# Fitting a minibinder to a NarL/FixJ response regulator

Let's begin with the surface our binder covers: helices that expose leucine, tyrosine and phenylalanine, a serine-rich loop beside them, and scattered charges. It belongs to a NarL/FixJ family DNA-binding response regulator from Hymenobacter.

Here is the target: MNSLNLAIVEDDPEVRWLLSDYLHRQPGLNVVMVCESAEHFLAELPDALPPHVVLLDLGLPGLSGLEALPLIKQRLPKADVIVQTVFEDPDRIYLALSRGASGYLLKSTPLAQMQQAISDVARGGSSLSPSVARRVLSHFKPGTSHHPAGLSSREQQVFEGLIDGLADKEIAQRLGLGLETVHTHVKNVYHKLRVSGRIELLSRAARGQL

And here is our starting minibinder, with 66 residues and two helices: MTEEDLFPLFEALGRAAYDIVDAVGGLSEEQQSAVVQAAMSVFVAAVKEFLPEERRRRRRRRRRRQ

Folding the sequences together gives this model.
């Protein structure tokens, strides 16, 4: 196996330096990009040696890691993206994995274990911290609810239309709203329920997981 | 094929991981993690095979009528 090209996307300068310094010294790793933001990473990607593995922080300013993840997979379809983050909540874990992340590691992960995770995903596996794996199992337990308090009265009506299988235009007609207003409410419903779109919403509803 | 088109596969694999862990019973946390990681490895492989190529191929088939 030749060297693995690694990119690091991390906004905290101390964490970014620590990761780069440690991983750059490891045999078989070649740190080819170190970026403070996802925007910077995507803009520099055409001029860089393409990475095989991307370490991606979710807590990025601007374009978040969750928003960046599908863009990175689109530009680098064969690269493995390992999320390295402080976030342990089930919804971020679900979204990252459903968007094609090859690994989800907590920032508390020792650097040597991170190096091992990079090797493991490059060989075609996935790598999850044990607590992350437990949260994945919990998410798929039948009957888990993700109905947060906080849908507005209008958003509840839009949600009910989505669950009924109505298109956005049909929801607009039902509620007497403009189509653009409904699009805004649908986006807010997806955000508050922490789903990425209609298929995920309906799938979770059918499984009793809303 | 869009990202949303693969959500049913992701859901099926996640549910299968849960069902295996639940049906076997008594698995350690490490063994449960291994089941989850195996399921997620299948999903990652599917994303690498289908998502970018199938999305472009499906758009070309739809556009050929235009």
């Amino acid at each position: 196996m030749n060297s693995l090209n690694l990119a690091i996307v991390e906004d905290d300068p101390e964490v970014r330096w620590l990761l780069s310094d440690y991983l750059h010294r490891q045999p078989g790793l070649n740190v080819v990009m170190v970026c403070e933001s996802a925007e910077h990473f995507l803009a520099e990607l055409p001029d860089a040696l393409p990475p095989h593995v991307v370490l991606l922080d979710l807590g990025l300013p601007g374009l978040s890691g969750l928003e960046a993840l599908p863009l990175i997979k689109q530009r680098l379809p064969k690269a493995d993206v390992i999320v390295q983050t402080v976030f342990e909540d089930p919804d971020r874990i679900y979204l990252a994995l459903s968007r094609g992340a090859s690994g989800y590691l907590l920032k508390s992960t020792p650097l040597a274990q991170m190096q091992q995770a990079i090797s493991d995903v490059a060989r075609g596996g996935s790598s999850l911290s044990p607590s992350v794996a437990r949260r994945v199992l919990s998410h798929f337990k039948p009957g888990t609810s993700h109905h947060p308090a906080g849908l507005s009265s209008r958003e509840q009506q839009v949600f009910e239309g989505l669950i009924d299988g109505l298109a956005d235009k049909e929801i607009a007609q039902r509620l007497g709203l403009g189509l653009e207003t409904v699009h805004t409410h649908v986006k807010n419903v997806y955000h508050k329920l922490r789903v990425s779109g209609r298929i995920e919403l309906l799938s979770r509803a059918a499984r009793g997981q809303l | 094929m869009t990202e949303e088109d693969l959500f049913p596969l992701f859901e099926a694999l996640g549910r299968a991981a849960y069902d295996i862990v639940d049906a076997v019973g008594g698995l350690s946390e490490e063994q449960q993690s291994a089941v989850v990681q195996a399921a997620m490895s299948v999903f990652v492989a599917a994303v690498k095979e289908f998502l970018p190529e199938e999305r472009r191929r499906r758009r070309r088939r739809r556009r050929r009528r235009q």

Every structure and outcome here is computed by a model, and none is measured at the bench. Each mutant is made from the best design so far, the incumbent, and compared with it.

## F10S

Binder F10, on the first helix, rests against target Y94, L97, S98 and F140. With serine there, computed binding goes down. The binder shifts, and the serine hydrogen-bonds to target Y94 and touches S98, apparently too little to replace the ring's hydrophobic contact.

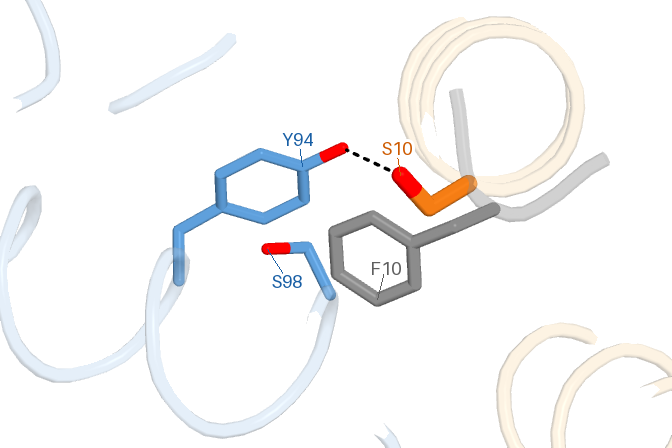
F10S by target Y94 and S98, with the old binder laid onto the new pose, the old side chain gray, the new one orange and target residues blue. Here and below, any dashes link polar atoms that lie close in one sampled model; the description keeps to bonds found in a majority of the models.

## S41D and F43E

On the second helix, binder S41 touches target G125 and hydrogen-bonds to S126, while binder F43 leans on target S98. This mutant underperforms badly in silico. The pose moves, and although aspartate keeps serine's contacts, glutamate only grazes the target. Trading a ring for a charge is the likelier culprit.

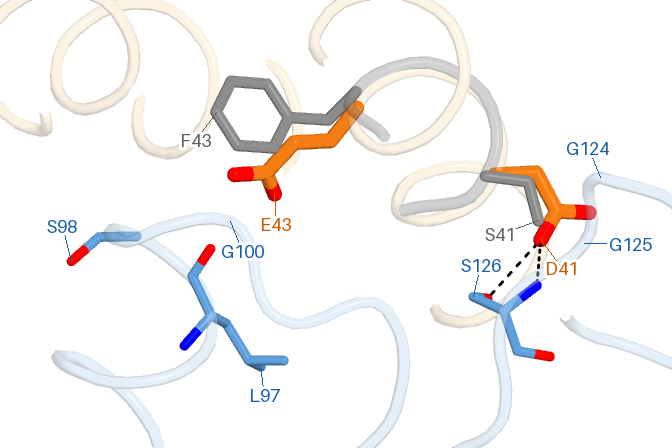
S41D and F43E, with target L97, S98, G125 and S126.

## E4P and S41T

Binder E4 touches target I199, and binder S41 holds the loop at target G125 and S126. Computed binding stays about level, so we keep the incumbent. In a shifted pose, proline has no lasting contact, threonine still bonds to target S126, and binder D5 pairs with target R154. Gains and losses may cancel.

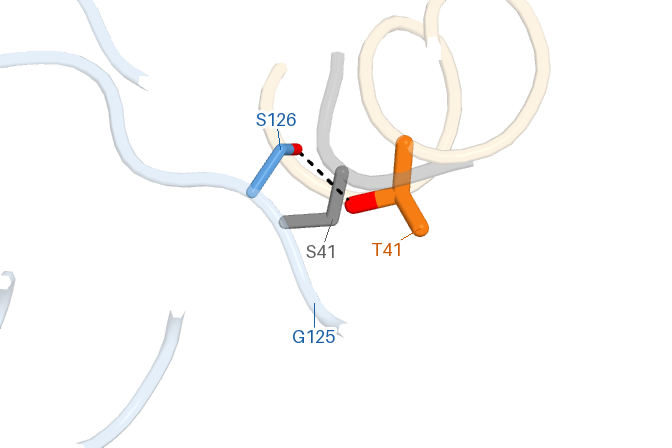
S41T near target G125 and S126, with the old binder overlaid on the new pose.

## Y18Q and M40L

Binder Y18 lies across target L137, F140, K141 and P142, and binder M40 meets target L97. The pair is predicted to destabilize the complex. As the binder shifts, glutamine loses target P142 and leucine moves to target L128 and V136. The missing ring may matter, but we cannot separate the substitutions.

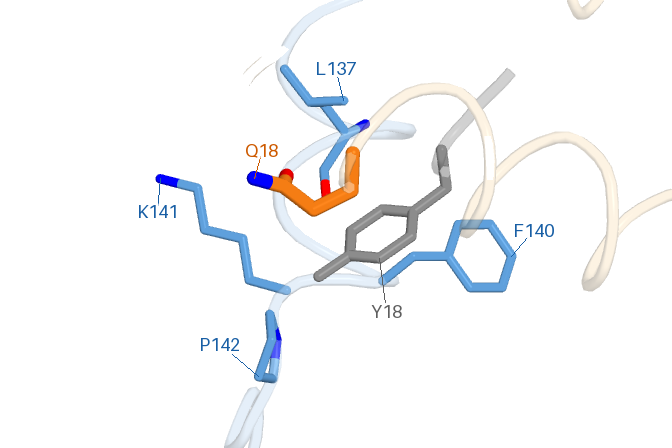
Y18Q beside target L137, F140, K141 and P142.

## V24N and V42E

Neither binder V24, in the loop, nor V42, on the second helix, steadily touches the target. Computed binding goes up, and this mutant becomes the incumbent. The new residues also stay off the interface, though binder L6 now meets target S98. Perhaps polar side chains suit these positions better; direct contacts don't explain it.

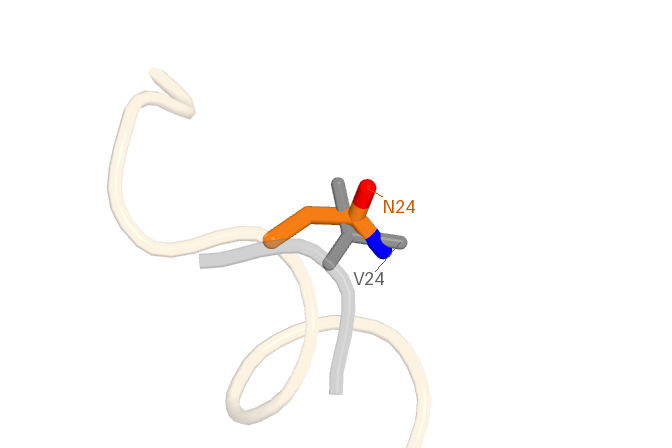
V24N, with the old binder overlaid on the new pose and no target residue close enough to draw.

## V21Y and L51S

Binder V21 sits against target L137, while binder L51 skims target S98, R99 and G100. Here computed binding drops sharply. Tyrosine still meets target L137, serine has no stable partner, and binder M40 picks up target L97. Those modest changes don't account for so large a loss.

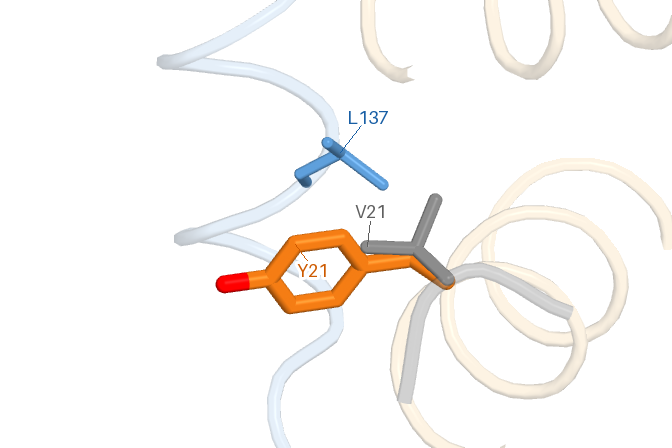
V21Y next to target L137.

## V21F and V44N

Again we replace binder V21, beside target L137, now along with binder V44, which touches target S102 and S126. The mutant is predicted to destabilize the complex severely. No reliable pose emerges, so we can only suspect crowding by the ring or a cost to burying asparagine.

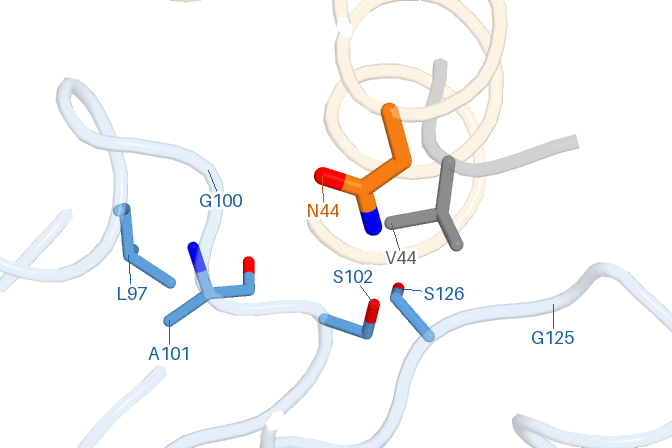
V44N among target L97, S102, G125 and S126.

## F43I

In the incumbent, binder F43 nestles against target Y94, L97 and S98. Isoleucine underperforms by a wide margin in silico, and the binder cannot be placed with confidence. Being hydrophobic seems insufficient here; the ring's shape and reach probably count.

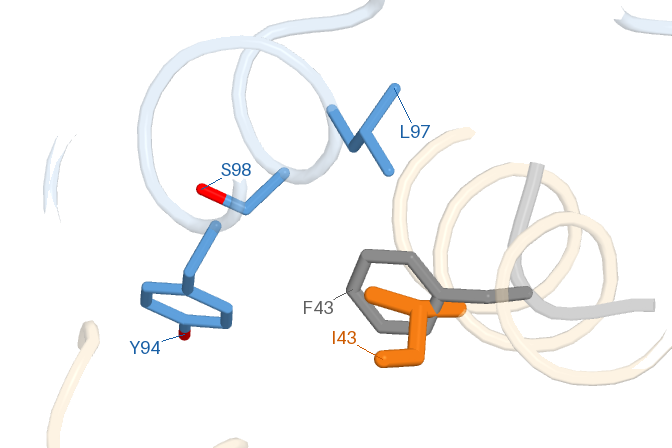
F43I laid onto the earlier design's pose, with target Y94, L97 and S98.

## Y18M and M40S

Binder Y18 covers target L137 and F140 through P142, and binder M40 now rests on target L128. Computed binding falls steeply, leaving no trustworthy pose. Both mutants at this pair of positions may give up useful packing, though neither tells us which position matters more.

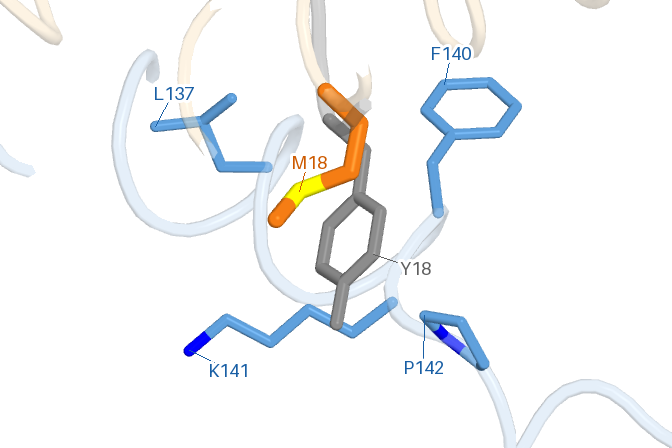
Y18M with target L137, F140, K141 and P142.

## E11F and Q37H

Binder E11 touches target F140, while binder Q37 lies along target S127 and L128, hydrogen-bonding to the latter's backbone. In silico, the mutant underperforms. Phenylalanine adds contacts, including target I163 and L202, and histidine bonds to the backbone of target S126 instead. Losing the bond to target L128 might outweigh the extra packing.

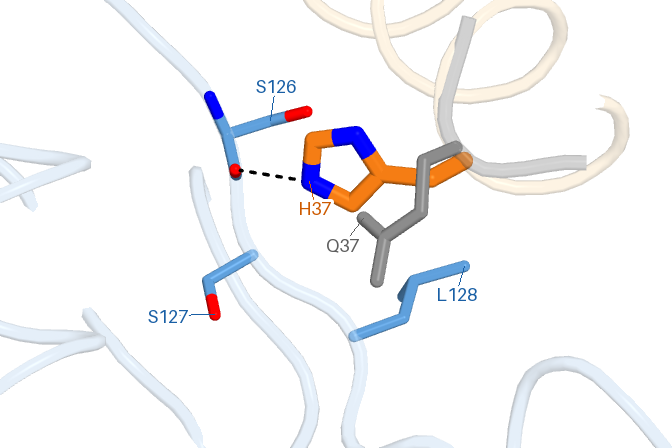
Q37H by target S126, S127 and L128, with the old binder superimposed on the new pose.

## L51F

Binder L51 only brushes target S98, R99 and G100. Phenylalanine here is predicted to destabilize the complex. Like serine earlier, it finds no steady contact, and the reason for the loss is unclear.

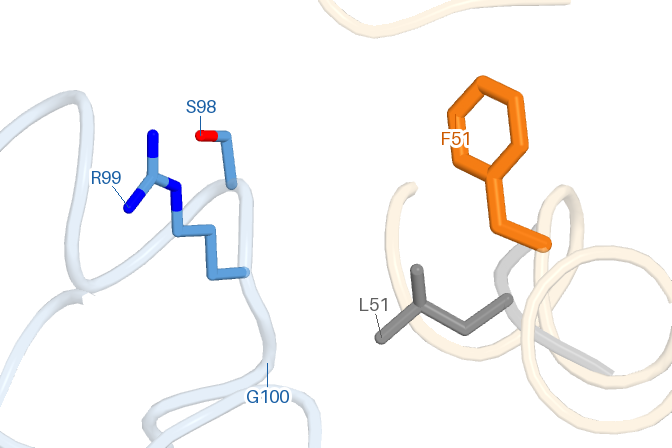
L51F near target S98, R99 and G100.

## L6Q and Q32R

Binder L6 leans on target S98, and binder Q32 on target L137. Computed binding goes down. Both replacements make only glancing contact, and gains elsewhere, at target S102 and P77, apparently fail to compensate.

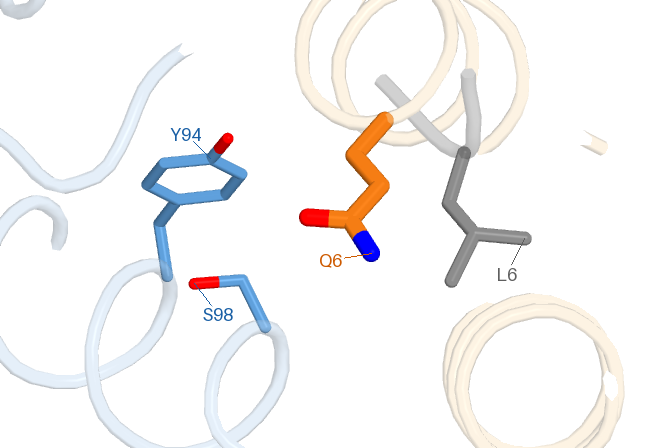
L6Q by target Y94 and S98, with the old binder overlaid on the new pose.

## P52A and R63G

Binder P52 and R63 lie late in the second helix, neither in steady contact with the target. This mutant outperforms in silico, so we carry both substitutions forward. Neither new residue engages the target, but binder R55 gains target P77, while binder E3 loses target Y94 and R99. Removing proline may regularize the helix, though glycine could also contribute.

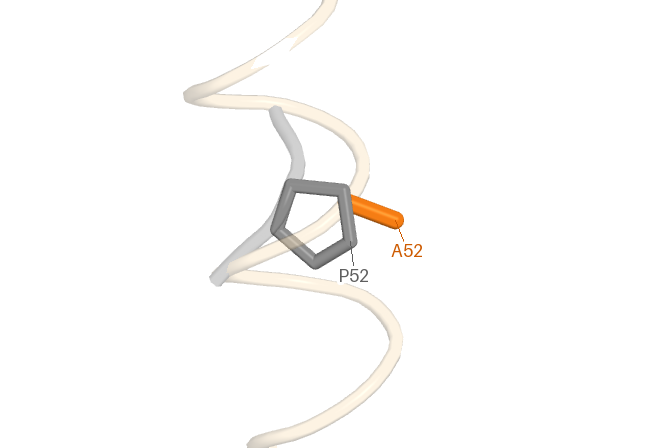
P52A, with no target residue near enough to show.

## P8D

Binder P8, on the first helix, has no regular partner on the target. Aspartate is predicted to stabilize the complex, giving us a new incumbent. It has no steady contact either, but its neighbors gain some: binder E3 bonds to target Y94, binder E4 pairs with target R154, and binder F7 reaches target S153. The helix plausibly seats better without proline.

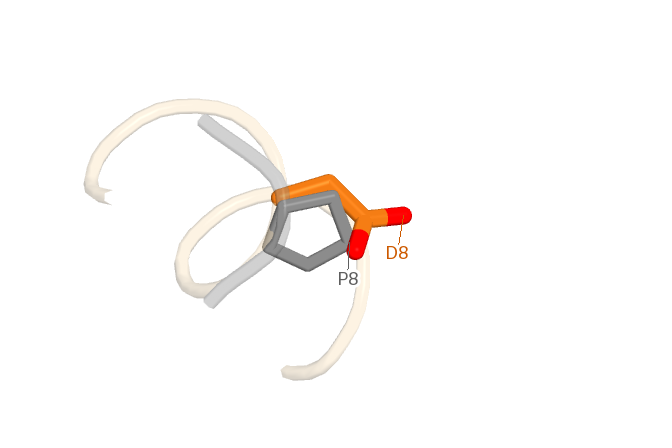
P8D, with the old binder superimposed on the new pose and no target residue within drawing range.

## F43S

We return to binder F43 and its patch of target Y94, L97 and S98. Serine sends computed binding down. It loses hold of the patch, and although binder F7 and F10 take up some of that surface, they seem unable to replace the ring.

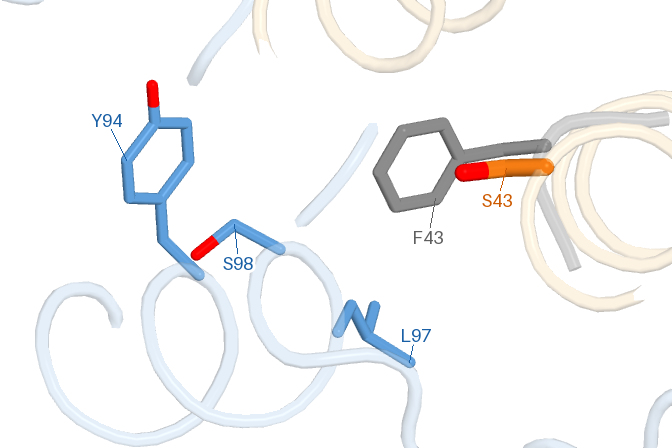
F43S with target Y94, L97 and S98.

## F10W and Q37N

Binder F10 now touches target Y94 and F140, and binder Q37 bonds to the backbone of target L128. Computed binding is essentially unchanged, and the incumbent stays. Tryptophan keeps both partners and adds target I93, while asparagine preserves the backbone bond. Each appears to do its predecessor's job.

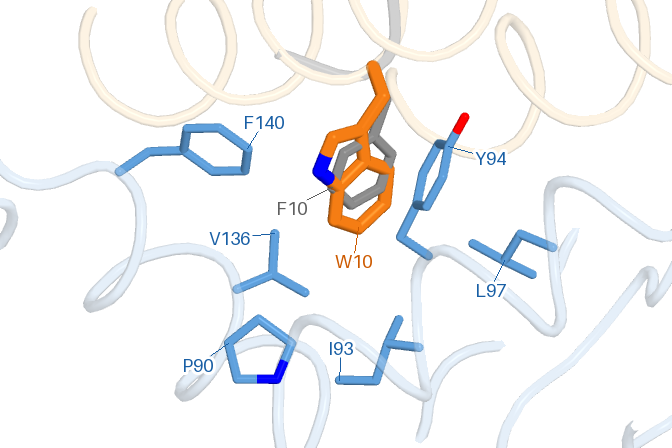
F10W amid target I93, Y94, L97 and F140.

## F7W and G25P

Binder F7 contacts target Y94, S153, R154 and Q157, while G25, in the binder's loop, has no steady partner. The pair underperforms in silico. Tryptophan loses target S153 and Q157, and binder E4 loses its salt bridge to target R154. Proline stays off the interface, so a poorly fitting ring or a strained loop could be responsible.

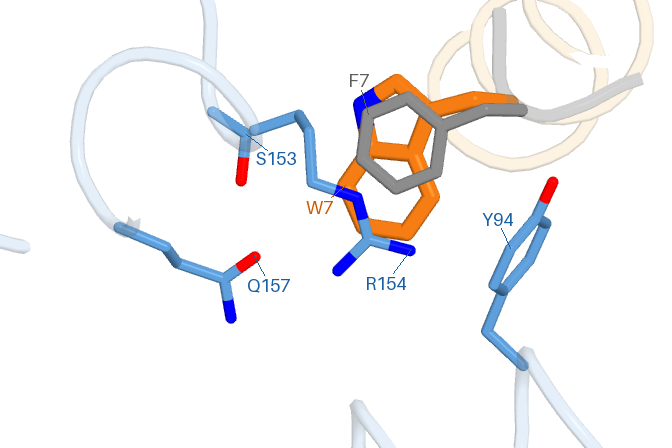
F7W with target Y94, S153, R154 and Q157.

## What this target wants

Our best design carries P8D, V24N, V42E, P52A and R63G, and it far outperforms the start in silico.

Its sequence is: MTEEDLFDLFEALGRAAYDIVDANGGLSEEQQSAVVQAAMSEFVAAVKEFLAEERRRRRRRRGRRQ

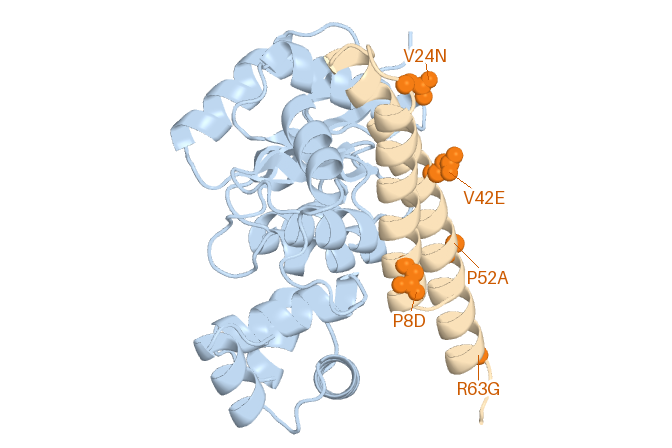
The whole final complex, with the target pale blue, the binder pale orange and side chains that differ from the start as orange spheres.

Notice that none of the retained substitutions steadily touches the target in this confidently predicted complex. The predictions favor keeping the contact residues and adjusting their surroundings, by replacing helical prolines and perhaps making noncontacting valines polar. Only P8D shows its benefit alone.

At the interface, they most clearly favor phenylalanine at binder position 43, against target Y94, L97 and S98, and an aromatic ring at position 10, against target Y94 and F140. Paired substitutions suggest, less firmly, keeping the rings of binder F7 and Y18, the compact V21 and V44, and the flexible M40.

For polar contacts, the modelled complexes favor an amide at binder position 37 for the backbone of target L128, and a small hydroxyl side chain at position 41 for target S126. Salt bridges join binder E4, E29 and K48 to target R154, R134 and D80, respectively.

The predictions discourage stripping away interface rings, and they give no encouragement to putting larger ones at binder positions 7, 21 or 51.